# Mutating a nanobody against a Campylobacter glycosyltransferase

The target is a glycosyltransferase family A protein from Campylobacter.

Target sequence, possibly a single domain: MNNFKIGIIVAVYNSYPYIKKCVESLINQTYQNIEICLVNDGSTDKDTLDFLNNVINIDDRIIVINKPNGGAGSARNVGIDYFNNIKANIIGGGVRLCNVCR

Starting nanobody, numbered sequentially along the chain: QVQLVESGGGLVQTGDSLRLSCAASGRTSRVLRMGWFRQAPGKERELVAAISLIDGSTYYADFAKGRFTISRDNAKNMLYLRMSSLKPEDTAVYYCAASRMDSIGRTAEDYKYWGQGTQVTVSS

In silico complex, binder last:
Amino acid sequence: MNNFKIGIIVAVYNSYPYIKKCVESLINQTYQNIEICLVNDGSTDKDTLDFLNNVINIDDRIIVINKPNGGAGSARNVGIDYFNNIKANIIGGGVRLCNVCR
Amino acid sequence: QVQLVESGGGLVQTGDSLRLSCAASGRTSRVLRMGWFRQAPGKERELVAAISLIDGSTYYADFAKGRFTISRDNAKNMLYLRMSSLKPEDTAVYYCAASRMDSIGRTAEDYKYWGQGTQVTVSS
């Protein structure tokens, strides 16, 4: 699979600065064919919200979905639904889901 | 990577209705919010209406409420703005815009992808 795309879901809840380090590690991986879905699980702290409002400017592979707080599992399900909805539009491969939240 | 092309503008009279269309192509899976902006000569670009492609929620500027309707045809990757009860002050270039973030974007800086614009002119 020379065009296999990896979908990465990151649940985010009041996790600055750790979310910044997480995103930096993802975009700096050697495998470049990735899509990064950050799911904001209703964060309330300013630093996390400010980071999320600007993060799409860091890398074109990043998208952000906002939802009311419901816990990491509900946030992960939002990301899974997103990637399931876009699978039919990907030429040359599937999307693999990796849950990365540190 | 996302291309947006507006159409449907033109010259109309006060009180008329008009529907603007925006065709999206390219990596549209990354688009989570779309909106319409307008810019009159010598003025700043201002939000008209926006729609989330995740939950369908909408936002309208005060001048648009009750007169304009934003909608989307997901199957055709089309965004629409139906404008009714048009007034001369609605005269502007109307732009389609898109973002990779689904939250409400009220300023031009919140949108990454832009069309070239379509002129709407409302005569008295």

All structures and binding effects here are computed predictions, and experiments might show otherwise.

## R30K

Can lysine stand in for the binder's R30, in CDR1? The modelled interface deteriorates, so the starting design remains the reference. R30 forms a salt bridge with target E35, hydrogen-bonds to the D60 backbone and rests against I63. The lysine variant cannot be placed reliably, which suggests that charge alone does not reproduce this fit.

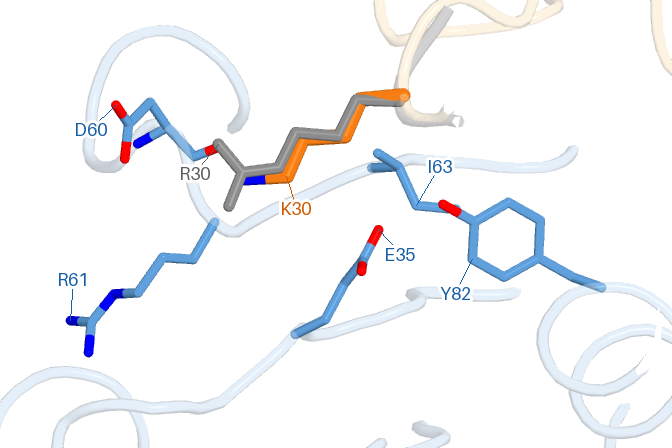
R30K near target E35, D60, R61, I63 and Y82, with the old side chain gray, the new one orange and target residues blue. Throughout, dashed lines are the polar contacts of just the one model drawn; some don't hold up in repeat predictions, and the text doesn't count them.

## R100L

What does leucine do at position 100, in CDR3? The modelled interface deteriorates sharply. R100 hydrogen-bonds to the target backbone at I56, D59 and I62, pairs with the charge of D60, and lies against I56 and I63. Leucine's side chain can supply none of the polar interactions, a likely reason why no dependable binding arrangement emerges.

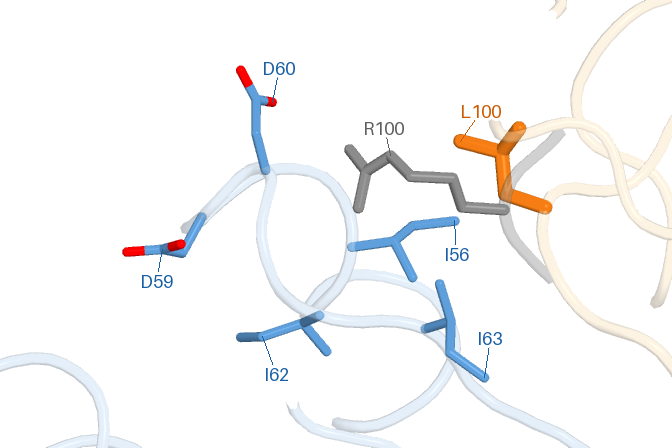
R100L beside target I56, D59, D60, I62 and I63.

## S103N

Does asparagine at CDR3 position 103 make a difference? The modelled interface is essentially unchanged. Serine only grazes target N66, whereas asparagine settles against it. The closer contact brings no evident gain, and S103 stays.

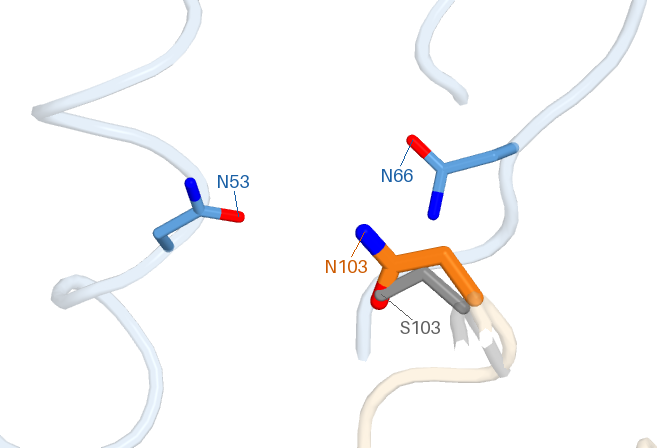
S103N with target N53 and N66.

## R100G

What if R100 becomes glycine? A large deterioration of the modelled interface follows, and the binder's placement becomes uncertain. Glycine could in principle keep the backbone hydrogen bond to target V64, but it has no side chain to reach the D59–D60 loop and may loosen CDR3.

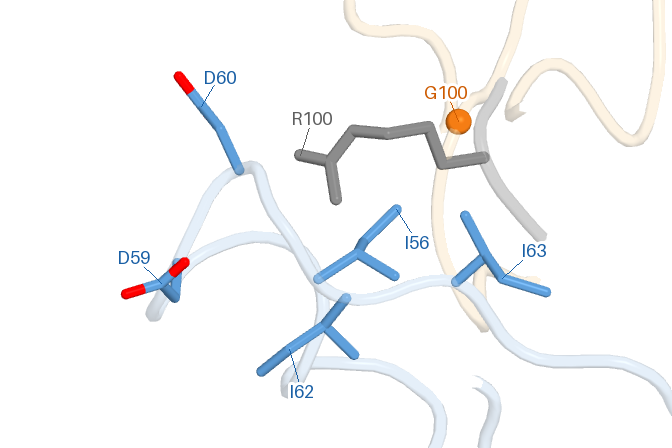
R100G, laid onto the reference pose, with target I56, D59, D60, I62 and I63.

## D102E

How does glutamate compare with aspartate at CDR3 position 102? The modelled interface deteriorates greatly. D102 pairs backbone to backbone with target V64, touches I65, and hydrogen-bonds to both the backbone and side chain of N66. The variant has no reliable placement. Since the charge is the same, the extra methylene probably spoils the geometry.

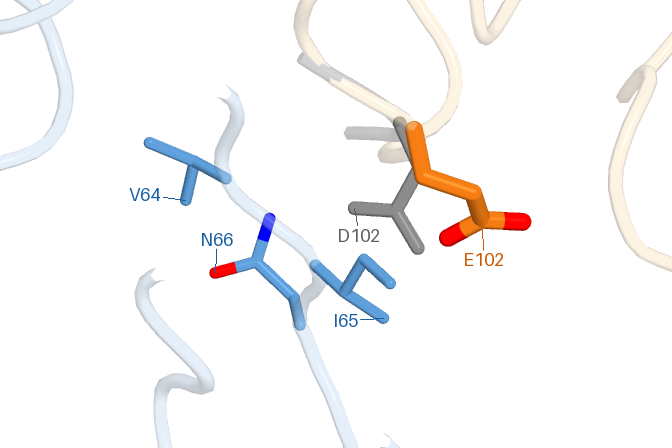
D102E alongside target V64, I65 and N66.

## M101N

And asparagine for the neighboring methionine? The modelled interface improves greatly, and this variant becomes the reference. M101 lies against target N53, I56 and V64. Of these, N101 keeps only V64, but it adds a hydrogen bond to N66. That bond plausibly outweighs the lost packing, which includes binder L32 against target Y82.

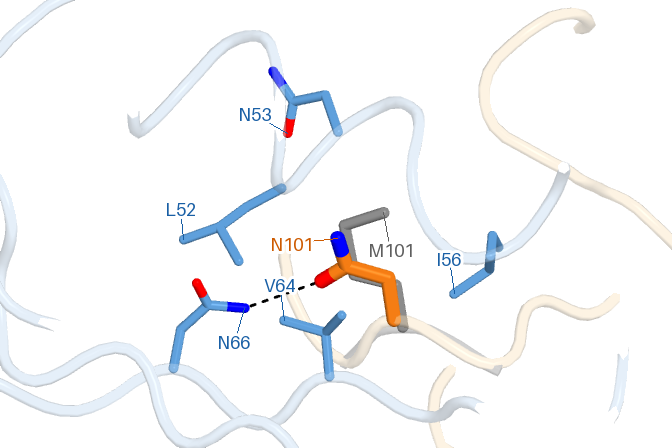
M101N among target L52, N53, I56, V64 and N66.

## R27E

What comes of reversing the charge at CDR1 position 27? The modelled interface holds about level, and R27 stays. Arginine sits near the similarly charged target K5, while glutamate finds no lasting partner. Any relief from repulsion may be offset elsewhere, as binder S29 and R100 lose their hydrogen bonds to target Y82 and D59, respectively.

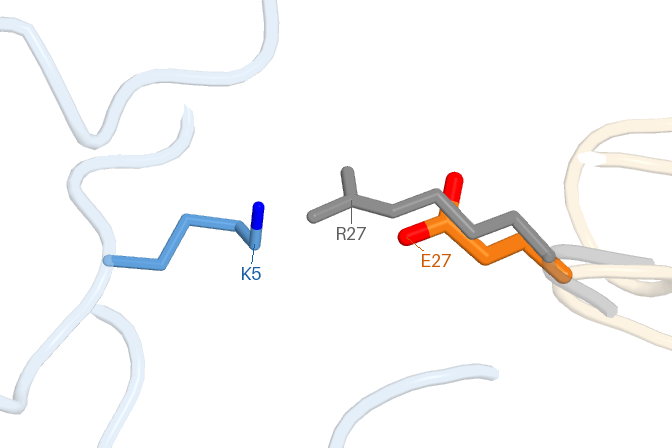
R27E near target K5.

## N101S

Can serine do the job of N101? With it, the modelled interface deteriorates. Serine touches target I56 but gives up the V64 contact and the N66 hydrogen bond, perhaps because it is too short. Binder S29, R30 and I54 also lose contacts with target Y82, I63 and I65, respectively.

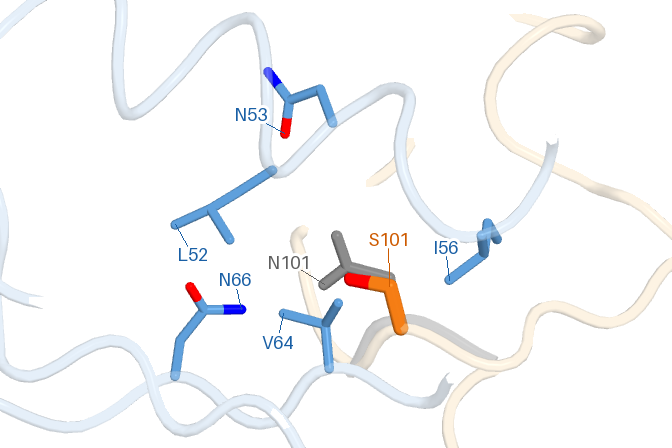
N101S among target L52, N53, I56, V64 and N66.

## S99W

What happens with tryptophan at CDR3 position 99? The modelled interface deteriorates severely. S99 merely brushes target I56, and the variant cannot be positioned with confidence. Losing so faint a contact explains little; more likely, the bulky ring does not fit.

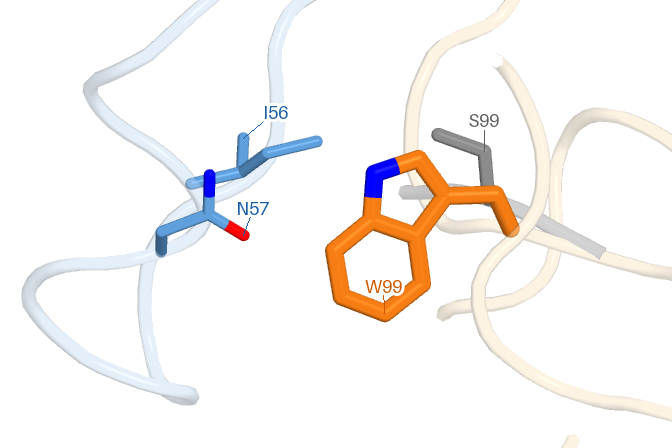
S99W with target I56 and N57.

## N101E

How does glutamate fare in place of N101? The deterioration in the modelled interface is large, with no trustworthy arrangement predicted. Asparagine fits against target V64 and hydrogen-bonds to N66. Glutamate is longer, charged and unable to donate a side-chain hydrogen bond, any of which could matter.

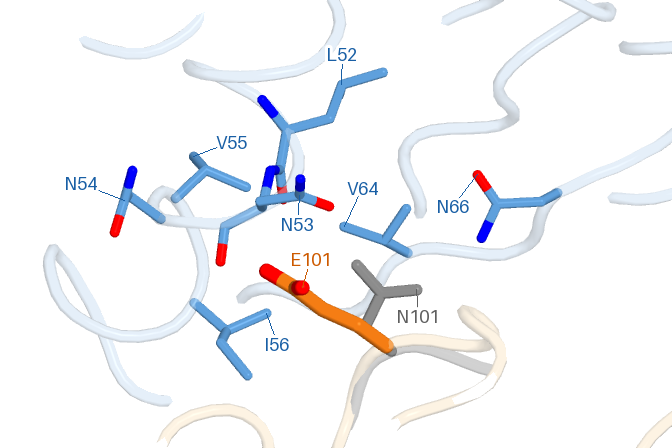
N101E, laid onto the reference pose, with target L52, N53, N54, V55, I56, V64 and N66.

## R30Q

What does glutamine do in place of R30? It improves the modelled interface and joins N101 in the reference. Q30 keeps the hydrogen bond to the target's D60 backbone and the packing against I63. The E35 salt bridge goes, but so does the like charge near target K5, so a neutral residue may suit these mixed surroundings better.

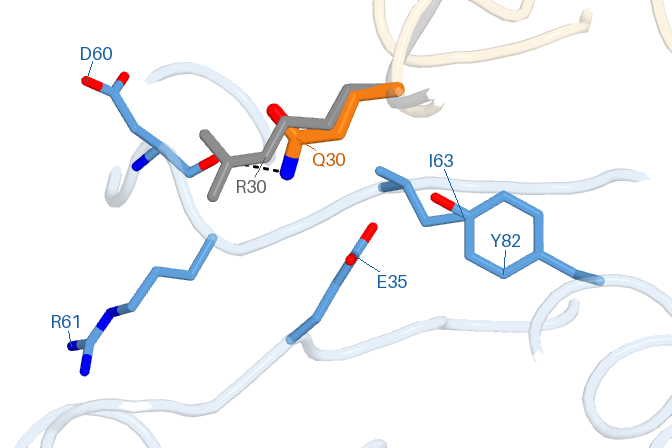
R30Q near target E35, D60, R61, I63 and Y82.

## S103T

Does it matter if S103 gains a methyl group, becoming threonine? The modelled interface deteriorates. Serine lightly touches target N53 and N66, whereas threonine hydrogen-bonds to N66, and binder L32 regains its contact with target Y82. These gains do not explain the result.

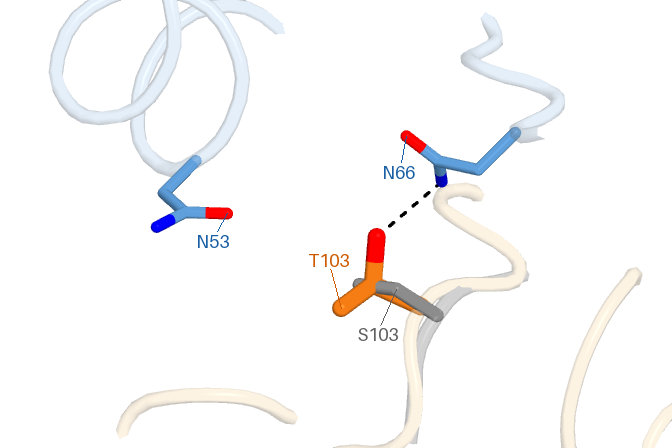
S103T with target N53 and N66.

## R100N

Can asparagine serve at position 100? Here the modelled interface deteriorates markedly. N100 retains packing with target I56 and I63 and hydrogen bonds to I62 and V64. It loses the bonds to the I56 and D59 backbones and the D60 salt bridge, suggesting that arginine's reach and charged tip matter. Binder L32 also parts from target I65.

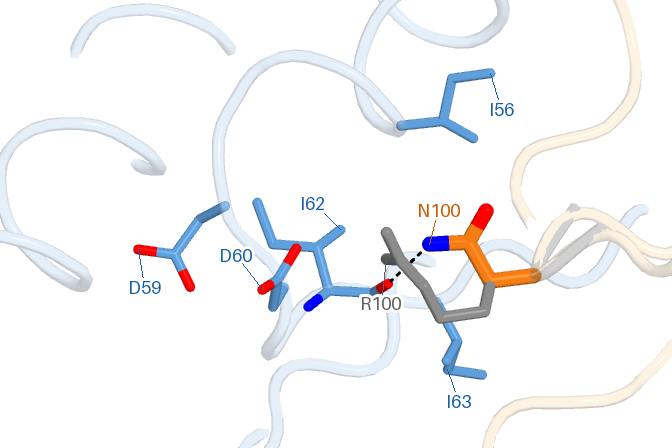
R100N beside target I56, D59, D60, I62 and I63.

## R100Q

What about glutamine, one carbon longer than asparagine? The modelled interface deteriorates against the reference, though less steeply. Q100 makes asparagine's contacts and also hydrogen-bonds to the target's D60 backbone, while binder K112 gains a bond to the target's I56 backbone. These may partly compensate for arginine's missing salt bridge and hydrogen bonds.

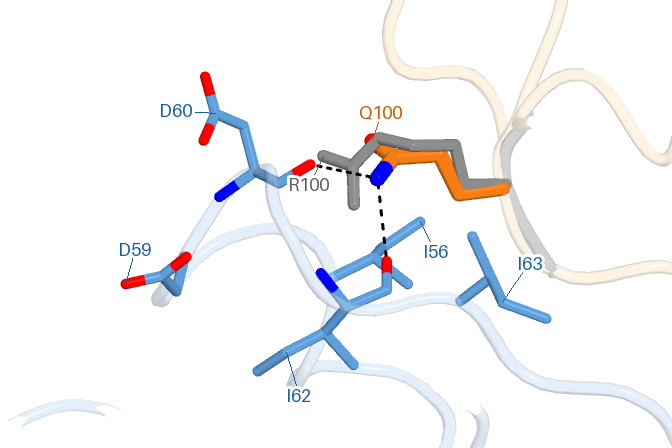
R100Q beside target I56, D59, D60, I62 and I63.

## Q30N

What follows when Q30 is shortened to asparagine? The modelled interface deteriorates. The hydrogen bond to target D60 and the packing against I63 give way to glancing contacts with E35, D60, I63 and Y82. The same amide apparently sits too close to its own backbone to engage.

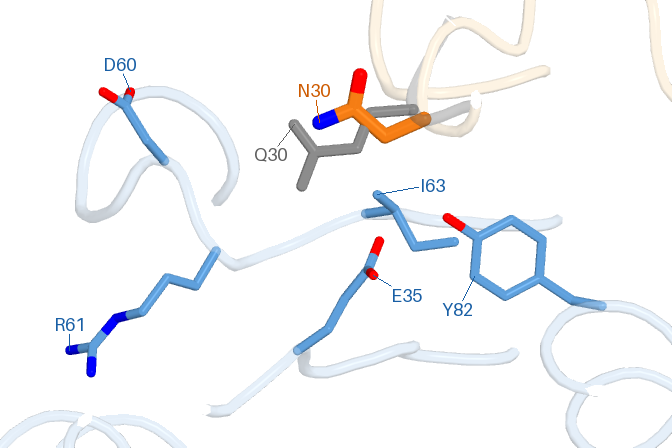
Q30N near target E35, D60, R61, I63 and Y82.

## S103V

How does valine behave at position 103? It causes a steep deterioration of the modelled interface. Valine presses against target N66, which serine only skims, so lost contact is no explanation. Threonine and valine both branch next to the backbone, unlike the tolerated asparagine, and that shape may strain CDR3.

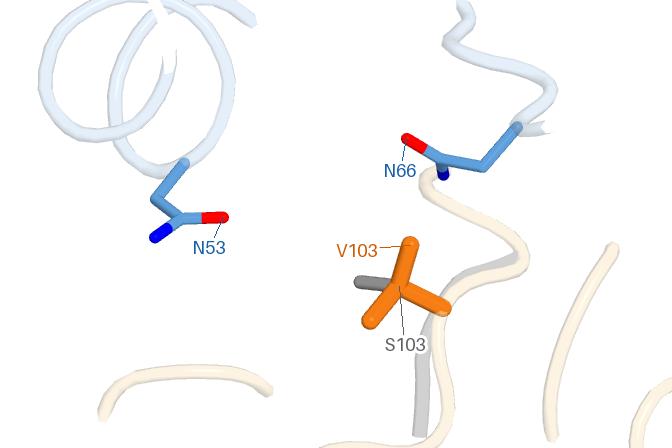
S103V with target N53 and N66.

## D102F

What if phenylalanine replaces D102? The modelled interface deteriorates heavily, leaving the binding arrangement unresolved. The ring cannot reproduce aspartate's hydrogen bonds to target N66. Together with D102E, this points to a need for a short polar side chain.

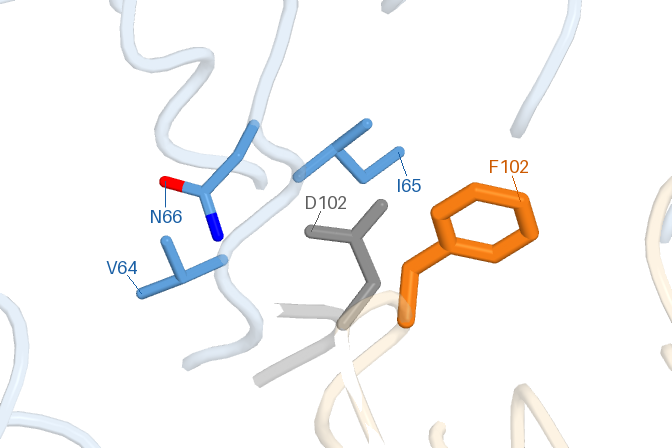
D102F alongside target V64, I65 and N66.

## S52N

Does asparagine at position 52, in CDR2, change anything? The modelled interface improves, and the mutation enters the reference. Neither serine nor asparagine holds a contact with the target, so the contacts leave this unexplained. An effect on loop shape is one possibility.

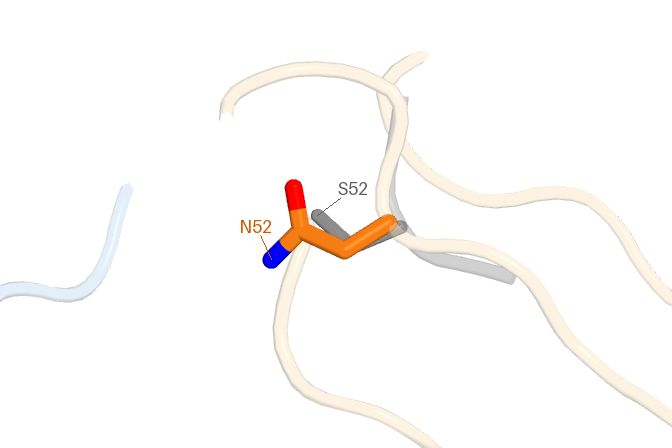
S52N, with no target residue close enough to draw.

## Q30I

Can isoleucine take the place of Q30? The modelled interface stays much the same, and the reference keeps glutamine. Isoleucine loses the hydrogen bond to the target's D60 backbone but still leans on I63. Nonpolar packing may therefore be enough here.

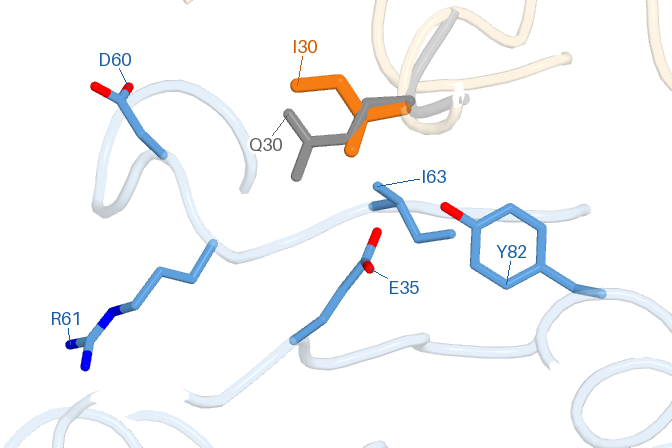
Q30I near target E35, D60, R61, I63 and Y82.

## The resulting design

The best design carries R30Q, S52N and M101N, and its modelled interface is confidently predicted and greatly improved over the start.

Final sequence: QVQLVESGGGLVQTGDSLRLSCAASGRTSQVLRMGWFRQAPGKERELVAAINLIDGSTYYADFAKGRFTISRDNAKNMLYLRMSSLKPEDTAVYYCAASRNDSIGRTAEDYKYWGQGTQVTVSS

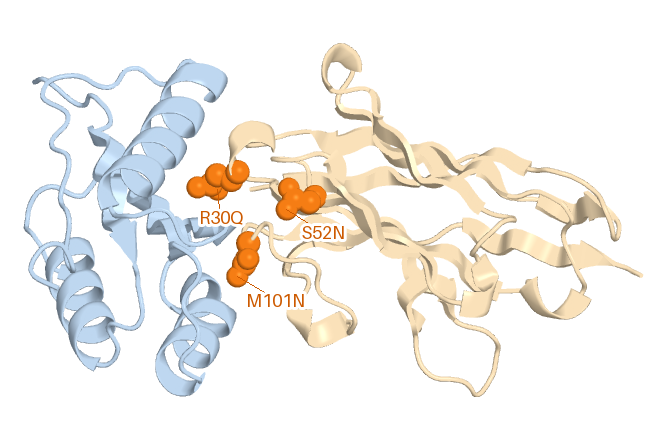
The final complex, with the target pale blue, the binder pale orange and the mutated side chains as orange spheres.

## What this target wants from a binder

The predictions favor a CDR3 that runs along the target's I62–N66 strand, with binder positions 100 and 102 pairing with the V64 backbone. Position 100 does best with arginine, whose long side chain donates hydrogen bonds to the target backbone. In the final model, the salt bridge to target D60 comes from binder R27 instead. Positions 101 and 102 favor asparagine and aspartate, short polar residues that both bond to target N66, with N101 also reaching the L52 backbone in the final model.

Around this core, binder L32 and I54 cover target I65, and binder S29 meets target Y82 and I86. Position 30 favors an uncharged side chain that can pack against target I63, whether glutamine or isoleucine. Asparagine is preferred at position 52 for reasons that remain unclear.

The predictions argue against replacing the binder's R100, enlarging D102, putting serine or glutamate at 101, or using lysine or asparagine at 30. They also disfavor tryptophan at 99 and threonine or valine at 103, where small serines serve better despite hardly meeting the target.